Minibinder variants against a bacterial endoribonuclease L-PSP

A lone aspartate stood out at the binding site on this bacterial endoribonuclease L-PSP, the only acidic residue on a surface rich in alanine and glycine. The binder was a 65-residue miniprotein that faced the site with two helices. All structures and binding outcomes here were predicted by computation, and none was measured.

Target sequence: MPEPRGSTDDPHHGSTLTTARDGFVQPVGVREVAAYTHAIVRPGVPVFLTGQVAWDTDGRVVGVGDIAAQTAQVWRNIALVLAGIGAGMNDIVKLTTYTTDAAHRDVIGAERARHFAPGRFPASTFLVVAGLADPELLVEIEAIAVLPTA

Starting binder, the first baseline: SPAVTFPQYAAQFGELYENNPEAAEEMFAAYNKGLKDARANKDKTFDVKYTDDGKDETVKVDSGQ

Modelled complex:
């Protein structure tokens, strides 16, 4: 039975990296996945970010027809929202990704991987949908964060 | 020099994204690290350091601690 504790009280701890504030849970007996965490147990104040799409500040779609460009813009928008509330990427505990084509999965996954360290990925849901708010939009990402209490 | 609030930091960060996206990515990476460290150490402020067109910049941010 795995116990995520440091040194002598973490029998599955094989790294000097630890999550000081959170319980990242990757249970034995569930499919091993590097790109997301099965559960995150974190005390604090839940914060629900509005789903972000590839709009710039003028409301134009960035990267029409280009999933890589749109995904990068989505993450820039998430970063701006986080900064405004005093949150960082490590405060994100859940991502829900909506895309218009399953073929976008690897590109979306590669961009997500740029923002999180191994073993520190948010919990994740990935869906293919019939469409987003504008037919030129290819991806939308909705984040939930938890901020520490004062 | 006075520390900026999170909304003030975010305004500077957003402006930098428009003018120099590479520097803005460095700024945000420094912000993430600085915020994490300030929370762990209970620091009242932290410095966000980055380079913009060869010039070293520092923004002091109120950590909210």
């Amino acid at each position: 039975m795995p116990e995520p504790r440091g040194s002598t009280d973490d029998p599955h701890h094989g790294s000097t990296l630890t999550t000081a504030r959170d319980g990242f849970v990757q249970p034995v007996g569930v499919r091993e996945v590097a790109a997301y965490t099965h559960a995150i147990v974190r005390p604090g104040v839940p914060v629900f970010l509005t789903g972000q799409v590839a709009w710039d500040t003028d409301g134009r779609v960035v990267g029409v027809g280009d999933i890589a460009a749109q995904t990068a813009q989505v993450w820039r928008n998430i970063a701006l929202v986080l900064a405004g509330i005093g949150a960082g990427m490590n405060d994100i505990v859940k991502l829900t990704t909506y895309t218009t084509d399953a073929a976008h999965r690897d590109v979306i996954g590669a961009e997500r991987a740029r923002h999180f360290a191994p073993g520190r990925f948010p919990a994740s849901t990935f869906l293919v949908v019939a469409g987003l708010a504008d037919p030129e939009l290819l991806v939308e990402i909705e984040a939930i964060a938890v901020l520490p209490t004062a | 020099s006075p520390a900026v609030t999170f909304p003030q930091y975010a305004a500077q960060f957003g402006e930098l994204y428009e003018n120099n996206p590479e520097a803005a990515e460095e700024m945000f990476a420094a912000y993430n690290k600085g915020l994490k460290d300030a929370r762990a150490n209970k620091d009242k402020t932290f410095d966000v350091k980055y380079t913009d067109d060869g010039k070293d910049e520092t923004v002091k941010v109120d950590s909210g601690q």

Design 1. Binder arginine 39, on helix 2, was mutated to histidine. The arginine had formed a salt bridge with target Asp91, hydrogen-bonded to the Gly86 backbone and rested against Pro148. With this mutation made, binding was predicted to be far poorer than the baseline's. No reliable pose emerged, probably because histidine, shorter and mostly neutral, could supply neither the reach nor the charge.

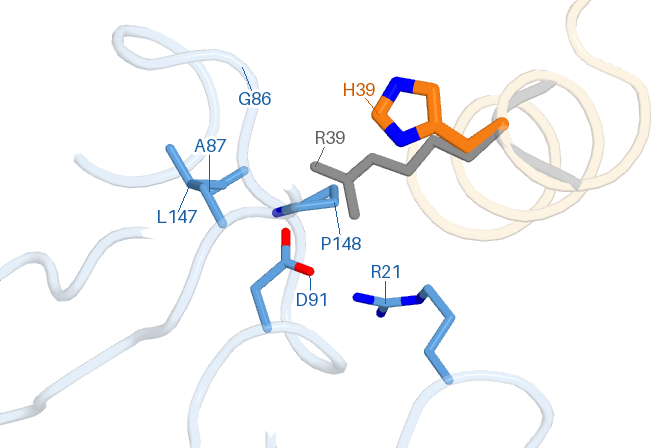
Arginine 39 to histidine, overlaid on the baseline pose near target Gly86, Asp91 and Pro148, with the old side chain gray, the new one orange and target residues blue. These views use one predicted model apiece and draw its polar contacts as dashes; the discussion ignores those that don't recur across predictions.

Design 2. Binder leucine 35, which lay against target Ala87 from helix 2, was mutated to tyrosine. Against the target, this variant performed far worse than the baseline in the prediction. Its placement was uncertain. The long aromatic side chain may not have fitted between the helix and the target loop.

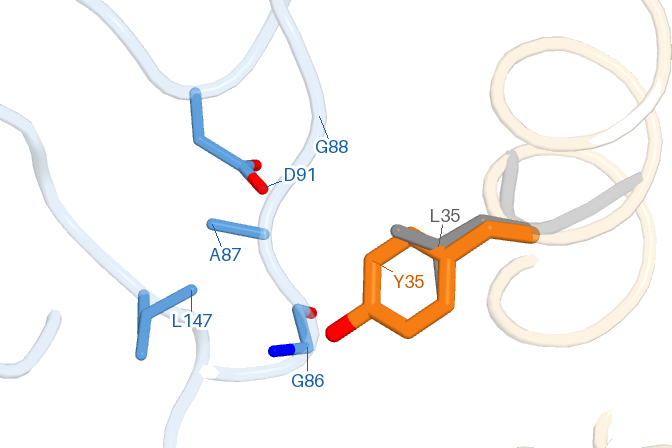
Leucine 35 to tyrosine, overlaid on the baseline pose near target Gly86, Ala87 and Gly88.

Design 3. On helix 1, binder tyrosine 17 was mutated to phenylalanine. The tyrosine had leaned on target Arg76. Relative to the baseline, predicted binding improved greatly. Phe17 met the same arginine, so the contacts did not explain the gain, though removing a partly buried hydroxyl may have lowered the cost of shedding water. This design became the baseline.

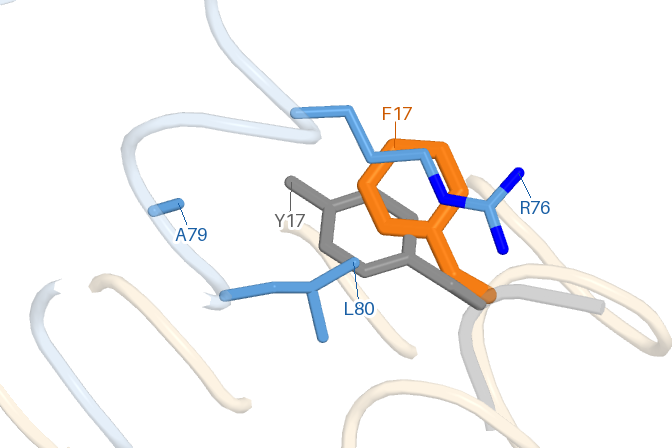
Tyrosine 17 to phenylalanine, with target Arg76, Ala79 and Leu80.

Design 4. Binder arginine 39, the partner of target Gly86, Asp91 and Pro148, was mutated to asparagine. The computed call put binding far below the new baseline. The variant found no dependable position on the target. Asparagine could donate hydrogen bonds but, like histidine, presumably lacked the length and positive charge to span the loop backbone and Asp91.

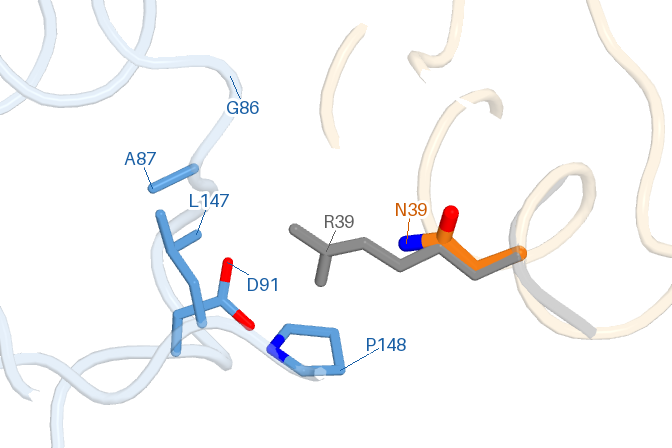
Arginine 39 to asparagine, overlaid on the baseline pose near target Gly86, Asp91 and Pro148.

Design 5. Binder alanine 10, which sat against target Ala83 from helix 1, was mutated to methionine. With methionine there, binding was expected to be much poorer than the baseline's. The complex could not be modelled with confidence. Two facing alanines suggested closely approaching helices, with little room for a long side chain.

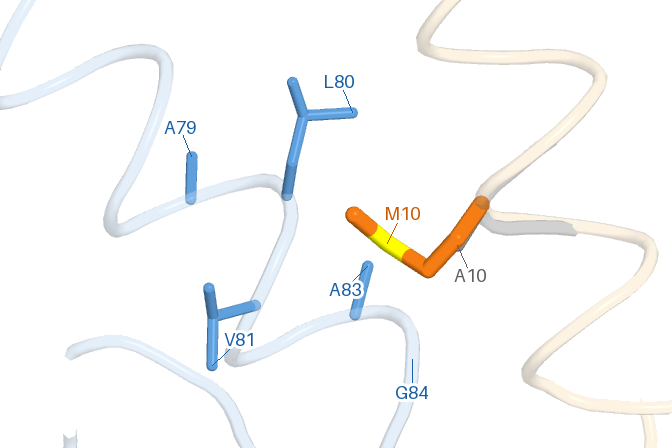
Alanine 10 to methionine, overlaid on the baseline pose near target Leu80, Ala83 and Gly84.

Design 6. Binder leucine 35, in contact with target Ala87, was mutated to valine. In the prediction, the valine variant fared far worse against the target than the baseline. No clear binding mode appeared. Valine may have fallen short of the loop, and its branching close to the backbone was less suited to a helix.

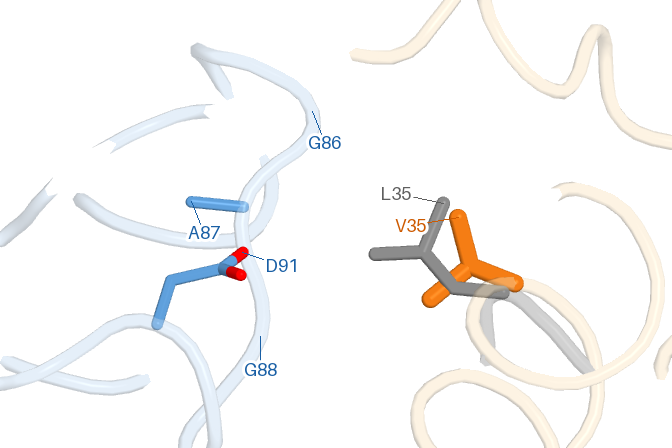
Leucine 35 to valine, overlaid on the baseline pose near target Ala87, Gly88 and Asp91.

Design 7. On helix 1, binder tyrosine 9 was mutated to phenylalanine. The tyrosine had covered target Ala83. Relative to the baseline, modelled binding deteriorated sharply, leaving no trustworthy pose. The hydroxyl apparently mattered here, unlike at position 17, but no hydrogen bond to the target had been seen that would explain why.

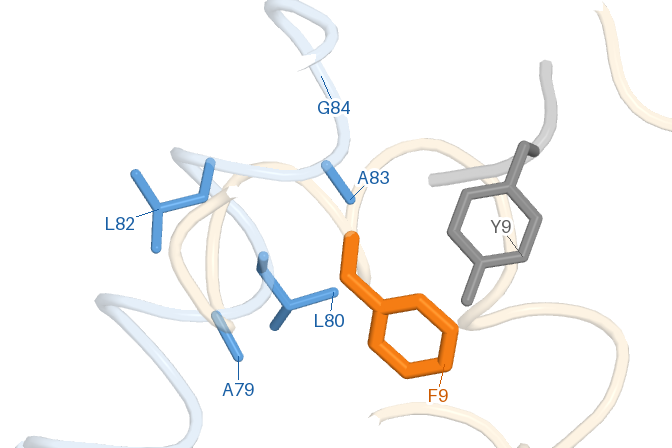
Tyrosine 9 to phenylalanine, overlaid on the baseline pose near target Leu82, Ala83 and Gly84.

Design 8. Binder proline 7, which only grazed target Gly84 from helix 1, was mutated to threonine. The call for predicted binding was roughly flat against the baseline. Thr7 stayed just as marginal, while binder Phe17 picked up a contact with target Leu80. Position 7 seemed too peripheral to matter much, and the proline was kept.

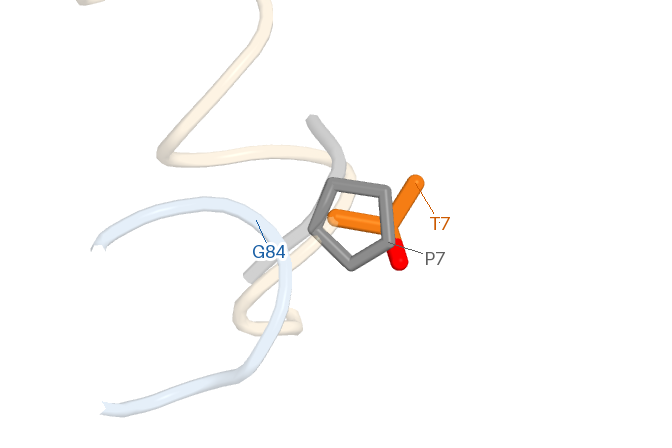
Proline 7 to threonine, with target Gly84.

Design 9. On helix 2, binder asparagine 32 was mutated to serine. The asparagine had nestled against target Met89 and hydrogen-bonded to its backbone. With serine substituted, binding was predicted to be far weaker than the baseline's. The binder could not be placed reliably. Serine was polar too, but probably too short to reach that backbone.

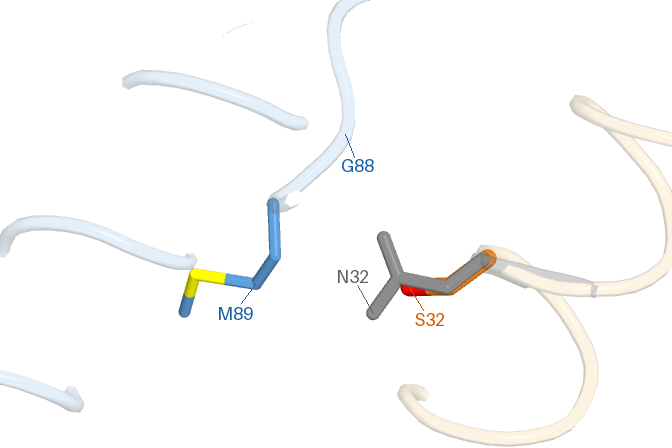
Asparagine 32 to serine, overlaid on the baseline pose near target Gly88 and Met89.

Design 10. Binder glycine 14, on helix 1 and in faint contact with target Arg76 and Leu80, was mutated to arginine. Against the target, the variant's computed performance was far worse than the baseline's. No convincing complex resulted. Arginine likely crowded a narrow gap and brought a positive charge close to that of Arg76.

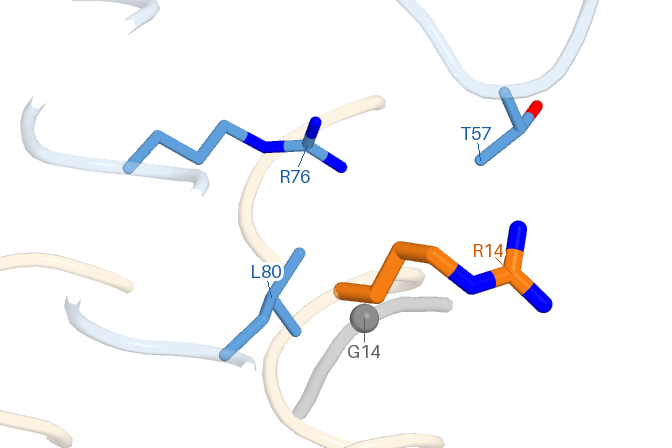
Glycine 14 to arginine, with target Thr57, Arg76 and Leu80.

Design 11. Binder leucine 35, the neighbor of target Ala87, was mutated to isoleucine. Compared with the baseline, predicted binding deteriorated severely, and the pose was unresolved. The two side chains matched in size and were similarly hydrophobic, which pointed to leucine's shape, or its greater ease in a helix, as the important feature.

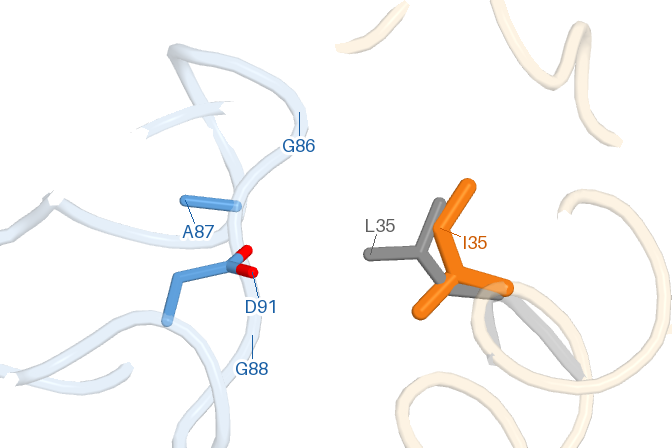
Leucine 35 to isoleucine, overlaid on the baseline pose near target Gly86, Ala87 and Gly88.

Design 12. Binder leucine 35, still resting on target Ala87, was mutated to tyrosine. The computed call had binding steeply down from the baseline, with no credible pose. This repeated the result of design 2, now with binder Phe17 present, and again suggested that the ring did not fit beside the loop.

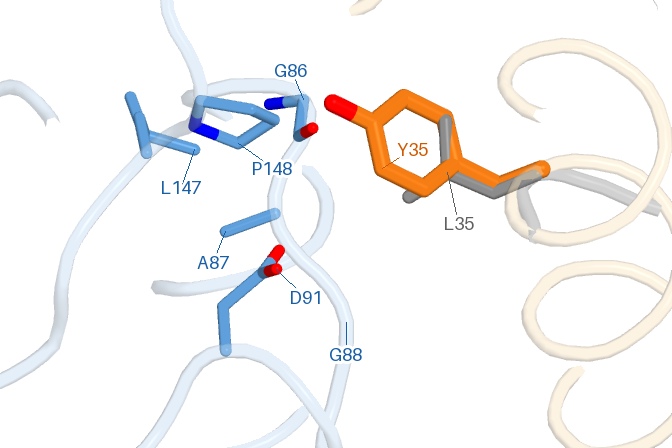
Leucine 35 to tyrosine, overlaid on the baseline pose near target Ala87, Leu147 and Pro148.

Design 13. On helix 2, binder lysine 36 was mutated to aspartate. The lysine had merely brushed target Asn90. With this change, binding was expected to be better than the baseline's. Asp36 hydrogen-bonded to Asn90, its short carboxylate plausibly making a steadier partner for the amide than the flexible lysine had. The mutation joined Phe17 in the baseline.

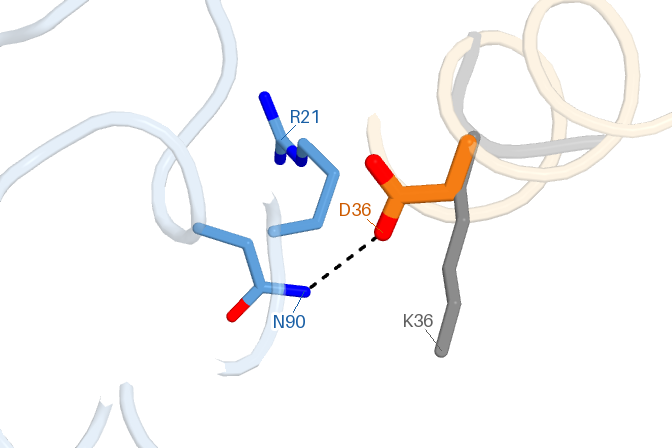
Lysine 36 to aspartate, with target Arg21 and Asn90.

Design 14. Binder tyrosine 31, on helix 2, was mutated to valine. The tyrosine had lain across target Ala83 and Ala87 and hydrogen-bonded to the Ala87 backbone. As modelled against the target, the variant did far worse than the baseline. Val31 held no consistent contact, presumably because it had neither the ring's reach nor a hydroxyl.

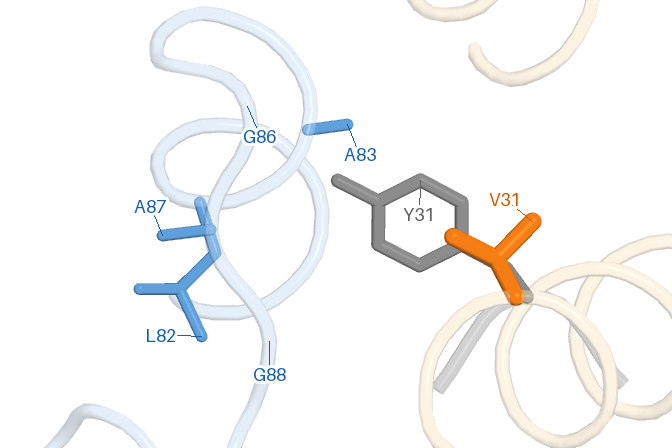
Tyrosine 31 to valine, with target Leu82, Ala83 and Ala87.

Design 15. Binder alanine 10, set against target Ala83, was mutated to serine. Relative to the baseline, predicted binding deteriorated. Ser10 kept the Ala83 contact and added a hydrogen bond to the backbone of target Leu80. That bond may not have repaid the cost of burying a polar group in a tight, nonpolar spot.

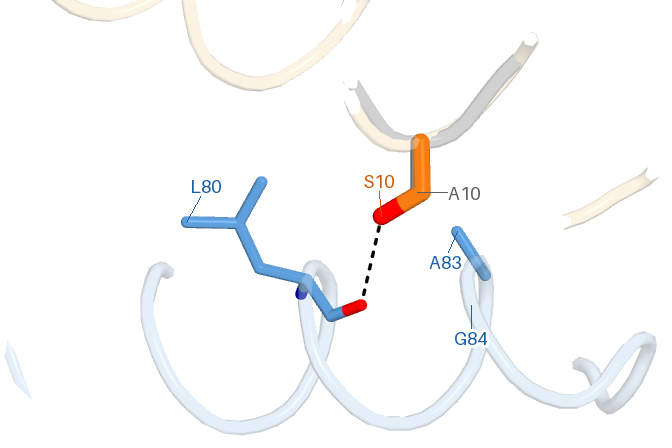
Alanine 10 to serine, with target Leu80, Ala83 and Gly84.

Design 16. On helix 1, binder phenylalanine 13 was mutated to leucine. In the baseline its ring had touched target Ala79, Leu80 and Ala83. The call was that predicted binding went up. Leu13 retained only Leu80, so the contacts did not account for the gain; perhaps the smaller side chain let the helices settle more comfortably. It was carried forward with Phe17 and Asp36.

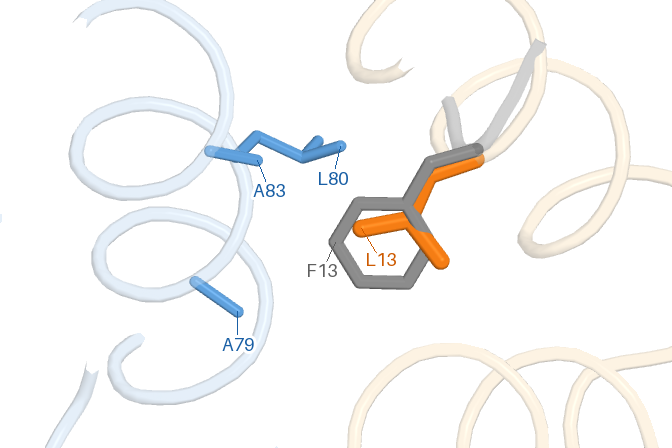
Phenylalanine 13 to leucine, with target Ala79, Leu80 and Ala83.

Design 17. Binder glutamate 18, which skimmed target Thr57 and Arg76 from helix 1, was mutated to alanine. With alanine in place, binding was predicted to be comparable to the baseline's. Ala18 made no lasting contact, suggesting that the glutamate's light touch had contributed little. The baseline was unchanged.

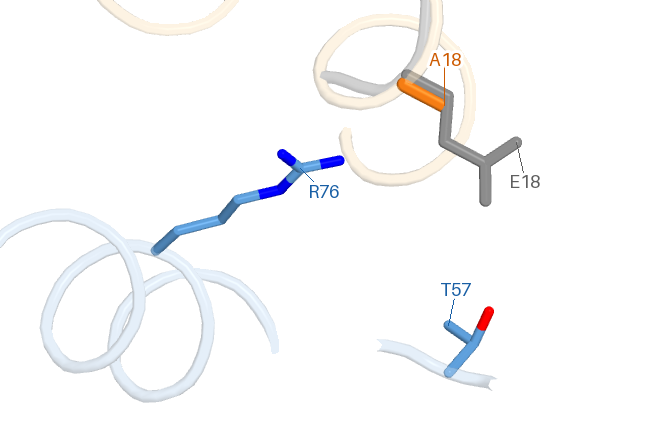
Glutamate 18 to alanine, with target Thr57 and Arg76.

Design 18. Binder phenylalanine 28, on helix 2 and seated against target Ala79 and Met89, was mutated to tryptophan. This variant was predicted to perform far worse against the target than the baseline. The binder shifted, and Trp28 met target Phe116 and Ala117 instead. Binder Glu25 lost its salt bridge to target Arg114, and binder Tyr31 came off target Ala83. The larger ring probably did not fit the original seat.

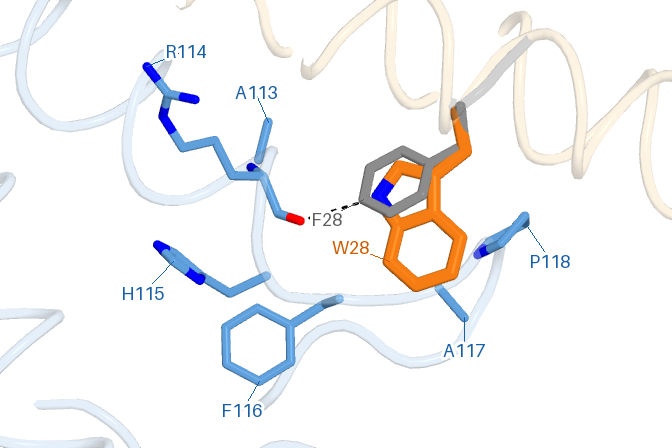
Phenylalanine 28 to tryptophan, with the baseline binder overlaid on the new pose near target Arg114, Phe116 and Ala117.

Design 19. Binder glutamate 18, at the fringe of target Thr57 and Arg76, was mutated to leucine. Relative to the baseline, computed binding deteriorated. Leu18 did not steadily engage the target. Since alanine had been tolerated, a bulky hydrophobic group at the rim seemed a likelier cause than the lost charge.

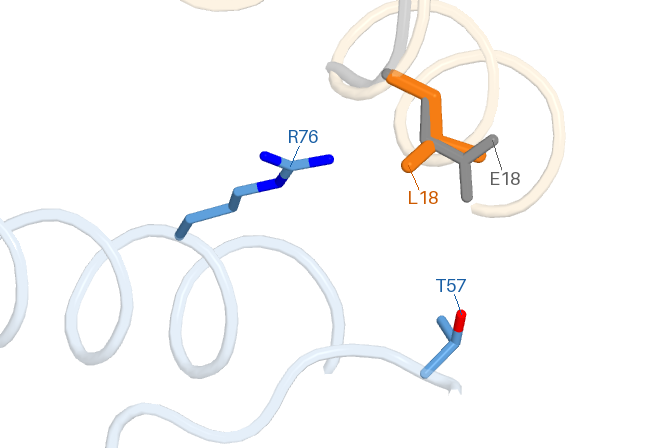
Glutamate 18 to leucine, with target Thr57 and Arg76.

Design 16 was the best overall, combining tyrosine 17 to phenylalanine, lysine 36 to aspartate and phenylalanine 13 to leucine. Its predicted binding was far better than the start's, and its interface was modelled with confidence.

Final binder: SPAVTFPQYAAQLGELFENNPEAAEEMFAAYNKGLDDARANKDKTFDVKYTDDGKDETVKVDSGQ

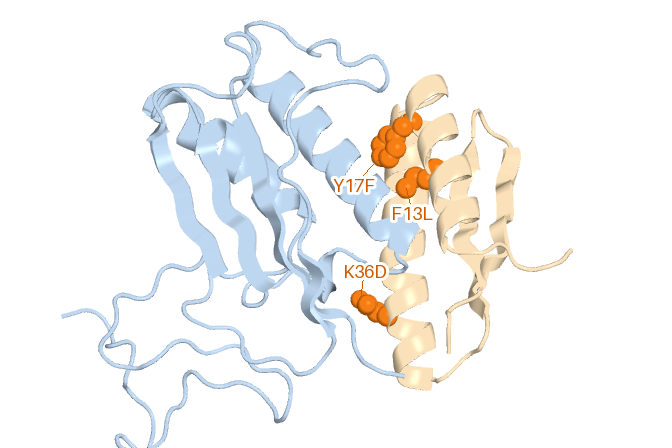
The whole final complex, with the target pale blue, the binder pale orange and the mutated binder side chains Leu13, Phe17 and Asp36 as orange spheres.

On binder helix 1, the predictions favored a close, largely nonpolar fit: Phe6 on target Ile85 and Gly86, Tyr9 and a small Ala10 on target Ala83, Leu13 on target Leu80, and Phe17 on target Arg76 and Leu80, with a backbone hydrogen bond to Arg76. The ring hydroxyl was preferred at position 9 and better omitted at 17.

On helix 2, they favored Phe28 against target Ala79 and Met89, Leu35 against target Ala87, and polar side chains long enough to reach the target's backbone at Tyr31, Asn32 and Arg39. Binder Glu25, Asp36 and Arg39 paired with target Arg114, Asn90 and Asp91, respectively.

The predictions argued against added bulk at binder positions 10, 14 and 28, serine at 10, shorter side chains at 31, 32 and 39, tyrosine or beta-branched residues at 35, and leucine at 18. Threonine at 7 and alanine at 18 were tolerated but brought no clear gain.